Substitutions in an antibody Fv directed at Serratia YmgB/AriR

The target is the biofilm development protein YmgB/AriR from Serratia, possibly a single domain of it. The site is a largely helical surface with a short stretch of loop, and it mixes charged and hydrophobic side chains.

Target sequence: MVDYSLYGMPQDNAQIYRDKLMVIFGESVLHLISSQRTVNKDNIMKYLVREIERQPEDIQKYYRVALETVGVHAR

Starting Fv: VH: QITLKESGPTLVKPTQTLTLTCTVSGFSLTDYSVNWIRQPPGKALEWLGVIYPYDIKDYNAAFMSRLTITKDNSKNQVVLTMNNMDPVDTATYYCARIIPYGPGMAFEYWGQGTLVTVSS VL: DIQMTQSPSSLSASVGDRVTITCKASQDIENWLAWYQQKPGKAPKLLIYDATSRHTGVPDRFSGSGYGTDFTFTISSLQPEDIATYFCQQSFGGTVTFGQGTKLEIK

Computed backbone of the complex, before any changes:
């Protein structure tokens, strides 16, 4: 289970944060497939950093958590 | 007020390395990406690449073997380096920033551009 | 690599005419398309983003339509100041490709 307190989020809302991250990662994979790009760490990170710039300020925090999760923890 | 301005040499000899600097104002490079785009005289615009926050980069495959984009967030500078210049690389070079919060990579802010001529 | 094919390459029209320019993408790009105006010696100016959304300050006579592969840019009533080159741009998948442009002249 991801420790959301490391990203400044209350742990007691873990299911809400997990659900948002699952949607974000799902969107990243579907977008990469649709755009005929390889599904790998680098391309997921490129997708996420582009989405941070596109998303409203109150949604950007979830994309930042997704980006750090992949950047720090994925191989 | 958001501005971008390209600077660097206007004449480069074939095989030499081009270095261009984009100086930005009115926004932080820790928050926004900057793109490099060029336009050969009388021809279509060509996207060269982008540097994102967290130093994440992406390049046009046609140029990636000889293209490097770097930045210094504290100096508000983005640097384009292109090796092995050829006369076909003669173009006006722009740096640009996208509209935040919605449109994909639609470029709202452009520098004035700098013409780089590659000639013997 | 996604190619953008724009037509016509040039166009001559009278003030007040309806002008239509098209772009065709080599694959489905959804609505990730923008239209620009460029006057000689100047940087491009963004007119339309997300295929149909007019950028702030752009006159109502400029509009865009389309989704997927076929896109249309329209000037409903051509004005003298609209002399320029117009081009489309896609950004699907994080890569960027521009159409070759349409030079618009006034008769």
């Amino acid at each position: 289970m991801v420790d959301y307190s490391l990203y400044g989020m209350p742990q007691d809302n873990a299911q809400i944060y997990r659900d948002k991250l699952m949607v974000i990662f799902g969107e990243s994979v579907l977008h990469l497939i649709s755009s005929q790009r390889t599904v790998n760490k680098d391309n997921i990170m490129k997708y996420l950093v582009r989405e941070i710039e596109r998303q409203p300020e109150d949604i950007q925090k979830y994309y930042r958590v997704a980006l750090e999760t992949v950047g720090v923890h994925a191989r | 007020q958001i501005t971008l301005k390209e600077s660097g040499p206007t004449l480069v000899k074939p095989t030499q390395t081009l270095t261009l600097t984009c100086t930005v104002s009115g926004f932080s490079l820790t928050d926004y990406s900057v793109n490099w785009i060029r336009q050969p005289p009388g021809k279509a615009l060509e996207w060269l690449g982008v540097i994102y926050p967290y130093d994440i980069k992406d390049y046009n495959a046609a140029f990636m073997s000889r293209l490097t984009i770097t930045k210094d967030n504290s100096k508000n500078q983005v640097v384009l380096t292109m090796n092995n210049m050829d006369p076909v690389d003669t173009a006006t070079y722009y740096c640009a920033r996208i509209i935040p919060y919605g449109p994909g990579m639609a470029f709202e802010y452009w520098g004035q551009g700098t013409l780089v001529t590659v000639s013997s | 690599d996604i190619q953008m094919t724009q037509s016509p390459s040039s166009l001559s029209a009278s003030v007040g005419d309806r002008v239509t320019i098209t772009c065709k993408a080599s694959q489905d790009i959804e609505n990730w398309l923008a239209w620009y105006q460029q006057k000689p010696g100047k940087a491009p100016k963004l007119l339309i983003y997300d295929a149909t959304s007019r950028h702030t300050g752009v006159p109502d006579r400029f509009s865009g339509s389309g989704y997927g592969t076929d896109f249309t840019f329209t000037i409903s009533s051509l004005q003298p100041e609209d002399i320029a080159t117009y081009f489309c741009q896609q950004s699907f998948g994080g890569t960027v490709t521009f159409g070759q442009g349409t030079k618009l002249e006034i008769k």

Binder residues are labelled heavy or light and numbered sequentially along each chain, not by an antibody scheme. Initially, heavy CDR-H2 lies against target K46, V49, R50 and L67, heavy CDR-H1 and CDR-H3 meet the region of target E53 and R54, and the light chain reaches target H31, S34, S35, R37 and R54. All structures are computational predictions, and all effects are calculated from their interfaces rather than measured.

Variant 1. Heavy P53E and I56Y replace a proline resting on target V49 and an isoleucine lying against target K46 and V49. The predicted effect on affinity is detrimental. Heavy E53 forms a salt bridge with target R64, and heavy Y56 meets target M45 and V49, but packing on target K46 and a backbone hydrogen bond from heavy Y101 to target E53 are lost. The new contacts apparently fail to repay these losses.

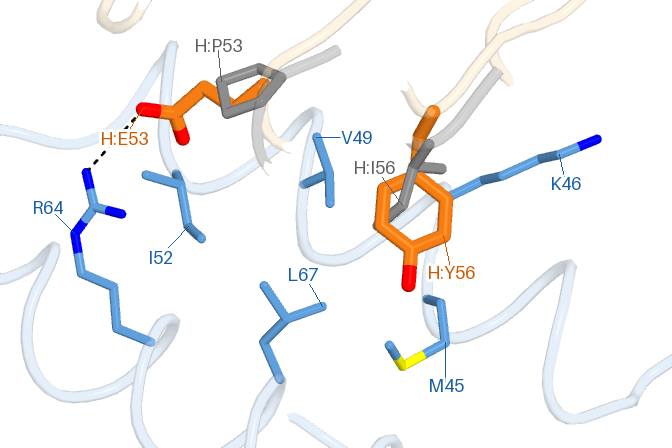
Heavy P53E and I56Y near target M45, K46, V49 and R64, with old side chains in gray, new ones in orange and target residues in blue. These views use one predicted model apiece and draw its polar contacts as dashes; a bond that most other predictions lack is treated as absent in the text.

Variant 2. Heavy Y52K removes a ring from target V49 and R50, while light F92H alters one that covers target H31, S34 and S35. Predicted recognition of the target is far poorer, and the binder cannot be placed reliably. Lysine may be repelled by target R50, and histidine offers less hydrophobic surface than phenylalanine, but their effects are not separated.

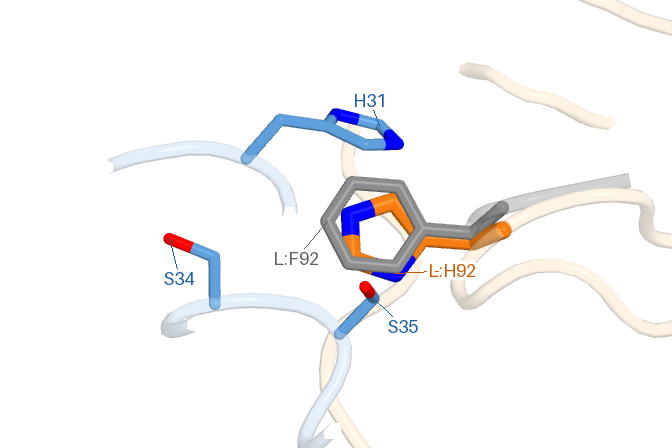
Light F92H beside target H31, S34 and S35.

Variant 3. Heavy I98V is combined with light W32F and G93F. The isoleucine contacts target E53, the tryptophan lies against target H31 and R54, and the glycine backbone hydrogen-bonds to target H31 and R37. With these substitutions, modelled binding goes down. No dependable pose emerges, so lost packing from the smaller side chains and crowding at light 93 remain only possibilities.

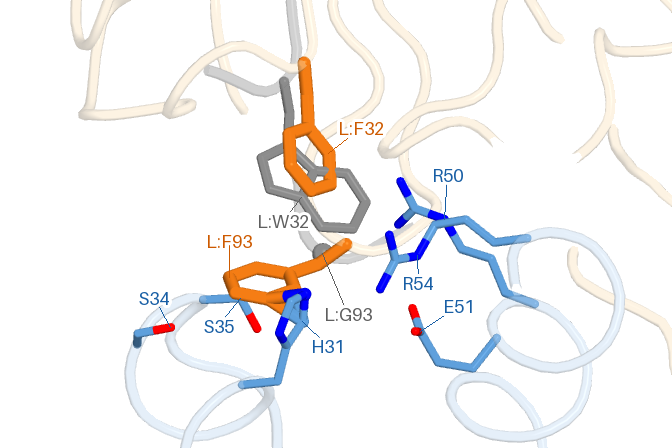
Light G93F and W32F with target H31, S34, S35, R50 and R54.

Variant 4. Heavy P103V and M105S change CDR-H3 residues that only graze target R54 and R50, respectively. The pair is predicted to improve binding and is carried forward. The heavy V103 backbone hydrogen-bonds to target R54, against which heavy I98 now also packs. Heavy S105 has no persistent target contact, and heavy Y101 loses its backbone bond to target E53. Removing proline may let the loop settle differently, although neither substitution is tested alone.

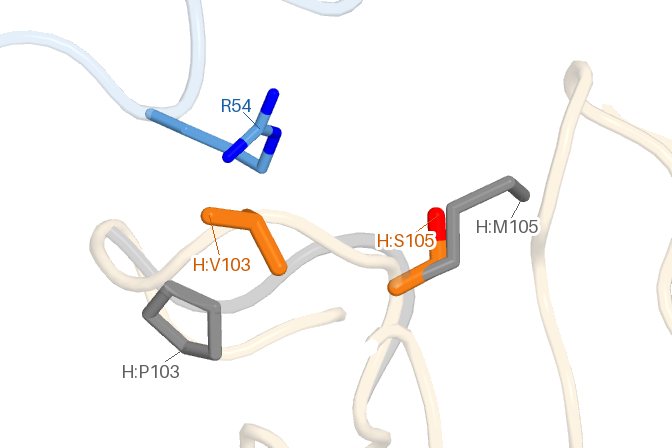
Heavy P103V and M105S with target R54.

Variant 5. Heavy Y32L replaces a ring lying on target E53, and light T95R replaces a threonine at the fringe of target R37. Relative to the running best, the pair sharply lowers predicted affinity and leaves the pose uncertain. Repulsion between the new arginine and target R37 is one plausible cause, and poorer packing on target E53 is another.

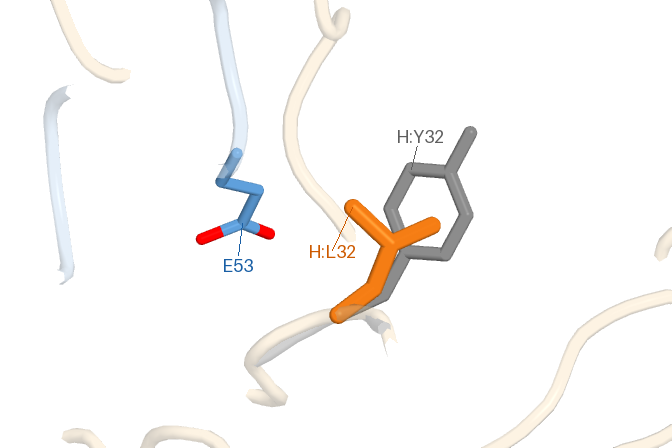
Heavy Y32L beside target E53.

Variant 6. Light G93S adds a small polar side chain where the backbone hydrogen-bonds to target H31 and R37. This CDR-L3 substitution has a neutral influence on predicted binding and is not retained. Light S93 keeps the bond to target R37, while the backbones of light F92 and S91 gain bonds to target H31 and R50, respectively. The loop seems to redistribute its bonds for little net gain.

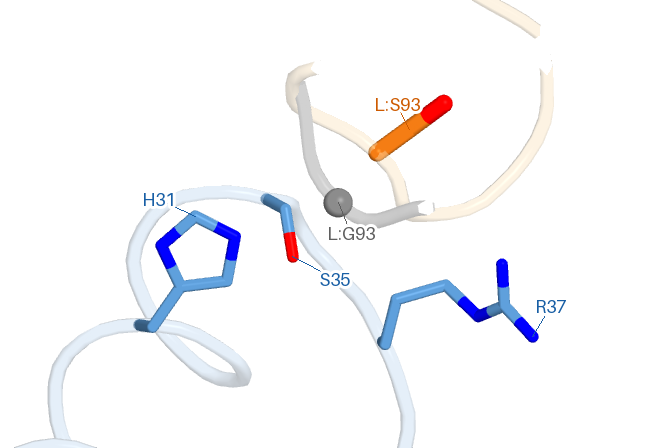
Light G93S with target H31, S35 and R37.

Variant 7. Heavy Y54L changes the residue resting on target L67, and light F92H changes the ring over target H31, S34 and S35. The expected effect on affinity is strongly detrimental, with no trustworthy pose. Both variants containing light F92H fare badly, which casts suspicion on it, but each also removes a heavy-chain tyrosine.

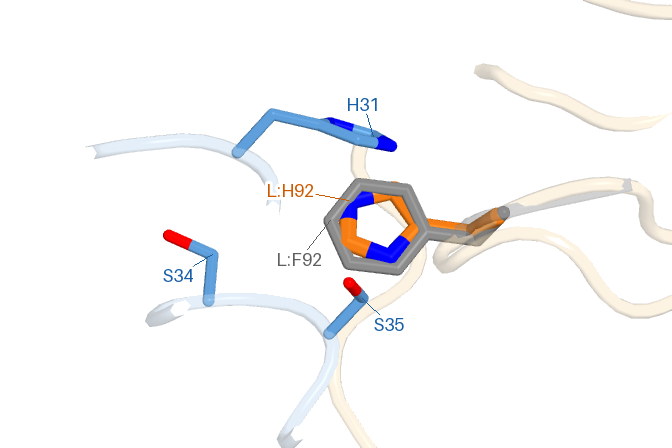
Light F92H and target residues H31, S34 and S35.

Variant 8. Heavy Y52F removes the hydroxyl from the ring on target V49 and R50. It comes with heavy P100K, at the margin of target E53 and R54, and light G94L, at the margin of target R37 and R50. Predicted recognition is intact but no better, and the running best stands. Heavy F52 keeps the tyrosine's contacts, suggesting that the hydroxyl is dispensable, and heavy K100 stays peripheral. Light L94 packs against target L32, Y47 and R50 and bonds to the last through its backbone. These gains may be offset as heavy P53 leaves target V49 and heavy I98 leaves target R54.

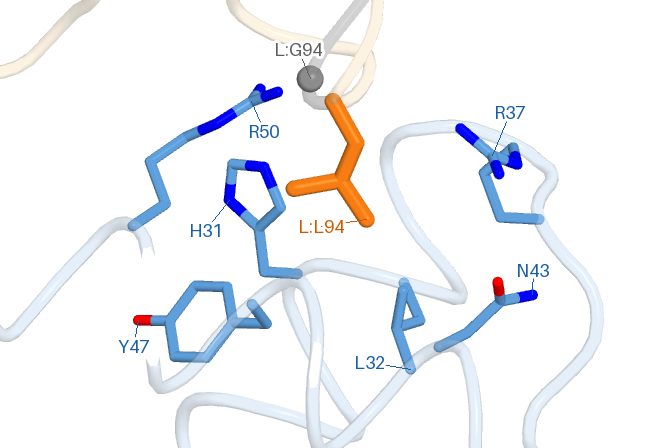
Light G94L among target L32, R37, Y47 and R50.

Variant 9. Heavy G102A adds a methyl group to a residue whose backbone hydrogen-bonds to target R54. Computed binding stays put, and glycine is kept. The backbones of heavy A102 and G104 now bond to target R50, and heavy I98 shifts its packing from target R54 to R50. Heavy V103 loses its bond to target R54, and heavy Y32 leaves target E53, in what looks like an even exchange.

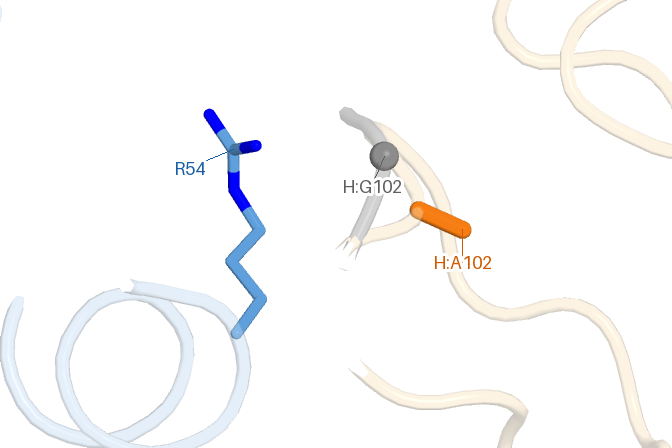
Heavy G102A beside target R54.

Variant 10. Heavy Y52D puts an acid in place of the ring on target V49 and R50, and heavy V103P restores proline where the backbone bonds to target R54. The pair is predicted to impair binding severely, and no pose is well defined. Because the starting design accommodates this proline, aspartate is the likelier main cause: it is short and poorly suited to covering valine, even with an arginine nearby.

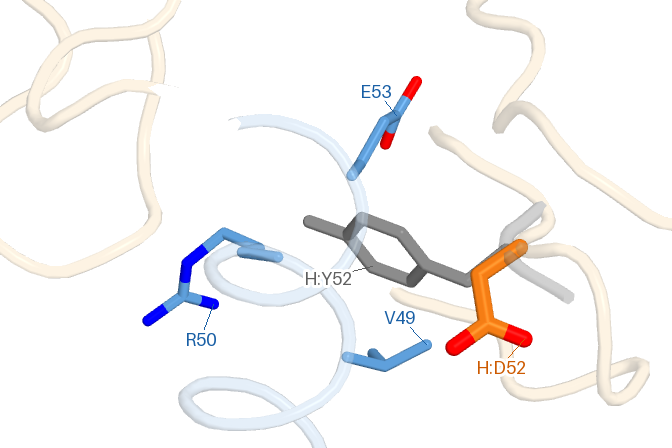
Heavy Y52D with target V49, R50 and E53.

Variant 11. Heavy Y32R and V103Y are combined with light G93S. The old tyrosine contacts target E53, the valine backbone bonds to target R54, and the glycine backbone bonds to target H31 and R37. Against the running best, the combination raises predicted affinity, and all three are carried forward. Heavy R32 keeps the packing on target E53 and adds a salt bridge, heavy Y103 only brushes target E51 and R54, and light CDR-L3 rearranges its bonds as in variant 6. Charge pairing may contribute, particularly as light G93S alone is neutral, but the arginine's effect is not isolated.

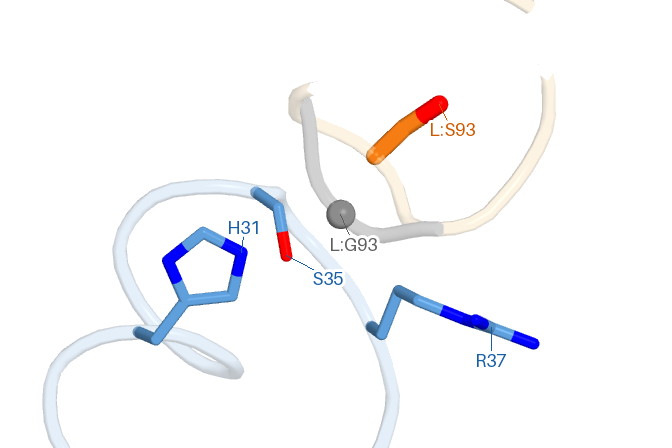
Light G93S near target H31, S35 and R37.

Variant 12. Heavy Y54M exchanges the ring on target L67 for a flexible hydrophobic chain. This CDR-H2 substitution disfavors predicted binding. Methionine still touches target L67, so the contacts do not explain the decline. A broad, rigid ring may simply fit better.

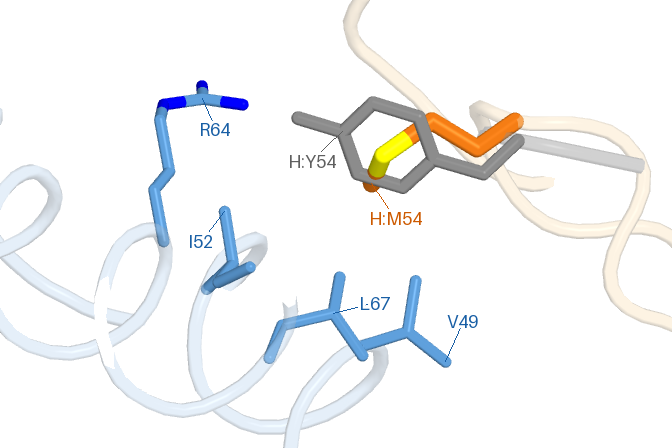
Heavy Y54M with target V49, I52, R64 and L67.

Variant 13. Heavy R32S, I98T and Y103F replace the arginine paired with target E53, the isoleucine against that same glutamate, and the tyrosine skimming target E51 and R54. The predicted effect on affinity is highly detrimental, and the binder's placement is unresolved. Shortening both side chains at target E53 seems more likely to matter than removing a peripheral hydroxyl.

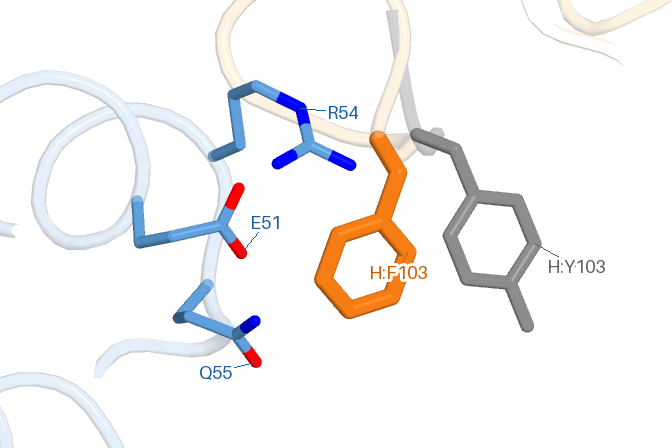
Heavy Y103F near target E51, R54 and Q55.

Variant 14. Light Q27T shortens a residue in glancing contact with target S34, S35 and Q36. Modelled recognition is essentially unchanged, and glutamine is kept. Threonine lightly touches only target Q36, consistent with an edge position. The salt bridge from heavy R32 to target E53 also disappears, suggesting that it is not essential.

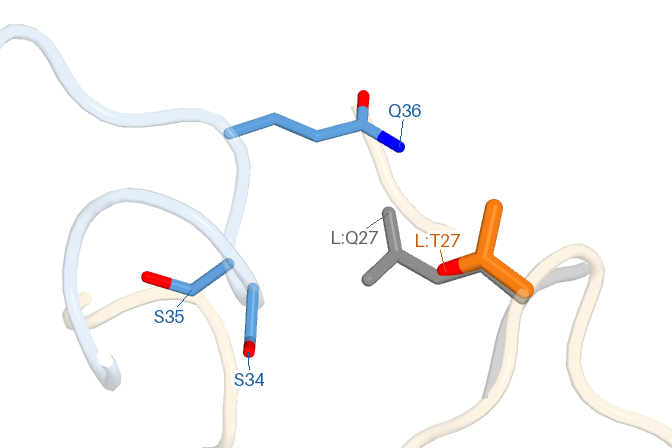
Light Q27T beside target S34, S35 and Q36.

Variant 15. Heavy Y103Q replaces the ring that scarcely reaches target E51 and R54. Predicted binding holds level, and tyrosine stays. Heavy Q103 makes a backbone hydrogen bond to target R54, as valine does, so this position appears to accept quite different side chains.

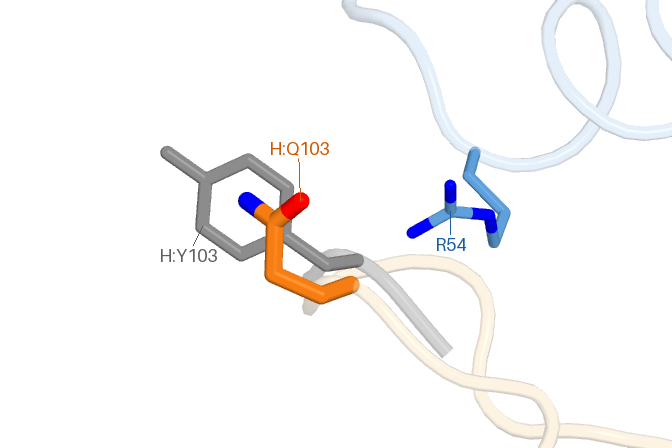
Heavy Y103Q with target R54.

Variant 16. Heavy Y54R introduces a positive charge in place of the ring on target L67. It is predicted to impair binding greatly, and no reliable pose is obtained. Loss of the ring may hurt, as with methionine, and placing a cation by a hydrophobic patch bordered by target R64 could explain the larger penalty.

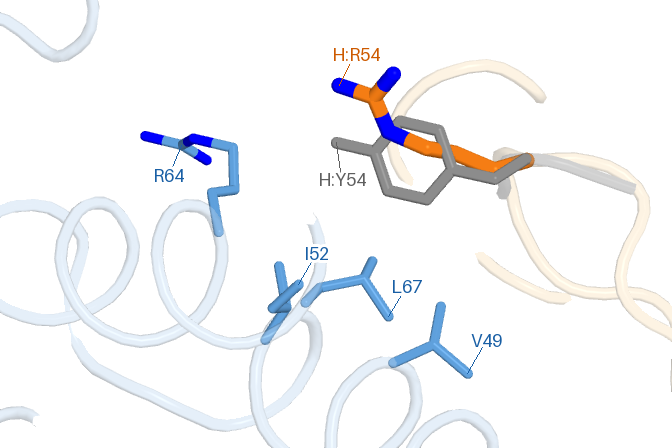
Heavy Y54R with target V49, I52, R64 and L67.

Variant 17. Heavy G102A again replaces the glycine whose backbone bonds to target R54, now alongside the substitutions of variant 11. With the running best as the baseline, it raises predicted affinity and is retained. The alanine backbone bonds to target R50, and new packing joins heavy I98 to target R50, heavy Y54 to target V49 and heavy I56 to target L67. The heavy R32 salt bridge is lost, as are contacts of light W32 and S91 with target R50. The added CDR-H2 packing, not gained in variant 9, may explain why the same substitution helps here.

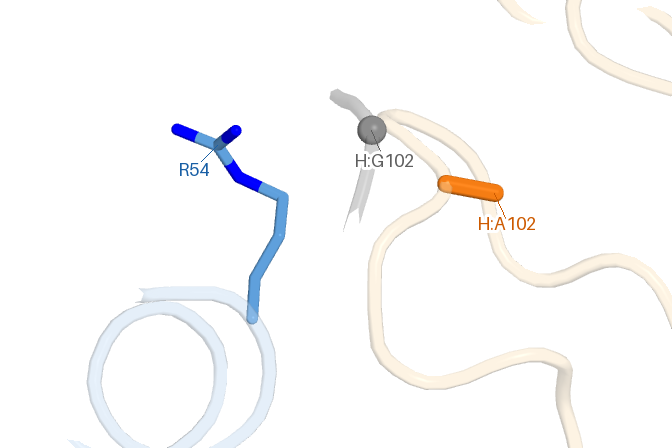
Heavy G102A and target residue R54.

The best design overall is variant 17, which carries heavy Y32R, G102A, P103Y and M105S with light G93S. Its predicted binding is far better than that of the starting Fv, and its interface is modelled with confidence.

Final Fv: VH: QITLKESGPTLVKPTQTLTLTCTVSGFSLTDRSVNWIRQPPGKALEWLGVIYPYDIKDYNAAFMSRLTITKDNSKNQVVLTMNNMDPVDTATYYCARIIPYAYGSAFEYWGQGTLVTVSS VL: DIQMTQSPSSLSASVGDRVTITCKASQDIENWLAWYQQKPGKAPKLLIYDATSRHTGVPDRFSGSGYGTDFTFTISSLQPEDIATYFCQQSFSGTVTFGQGTKLEIK

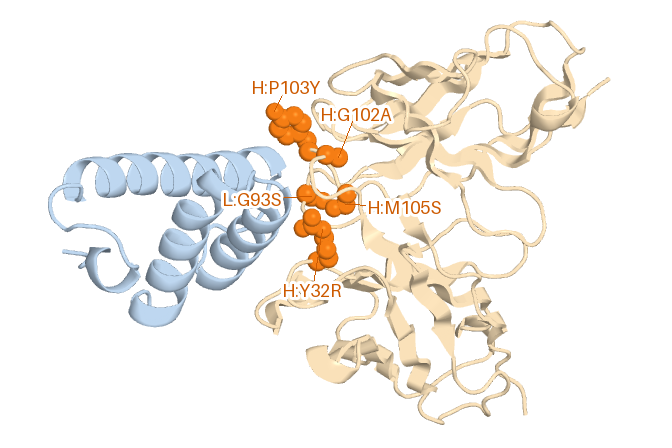
The final complex, with the target in pale blue, the binder in pale orange and side chains that differ from the start as orange spheres.

The predictions favor a hydrophobic CDR-H2 face over target V49 and L67, with an aromatic ring at heavy 52, tyrosine at heavy 54, and heavy P53 and I56 retained. Heavy D58, never varied, pairs with target R37 and K46. At target E53 they favor substantial side chains, arginine at heavy 32 and isoleucine at heavy 98, beside the hydrogen-bonding heavy S33, although the salt bridge itself appears optional. In this setting, alanine at heavy 102 is preferred, with the CDR-H3 backbone bonding to target R50.

On the light chain, the favored designs keep aromatic W32 and F92 against target H31 and a small residue at light 93, whose backbone reaches target R37. Heavy 103 and light 27 tolerate some change. The predictions argue against methionine and especially arginine at heavy 54. Less certainly, because the evidence comes from combined substitutions, they also argue against charges at heavy 52, shorter side chains around target E53, histidine at light 92 and arginine at light 95.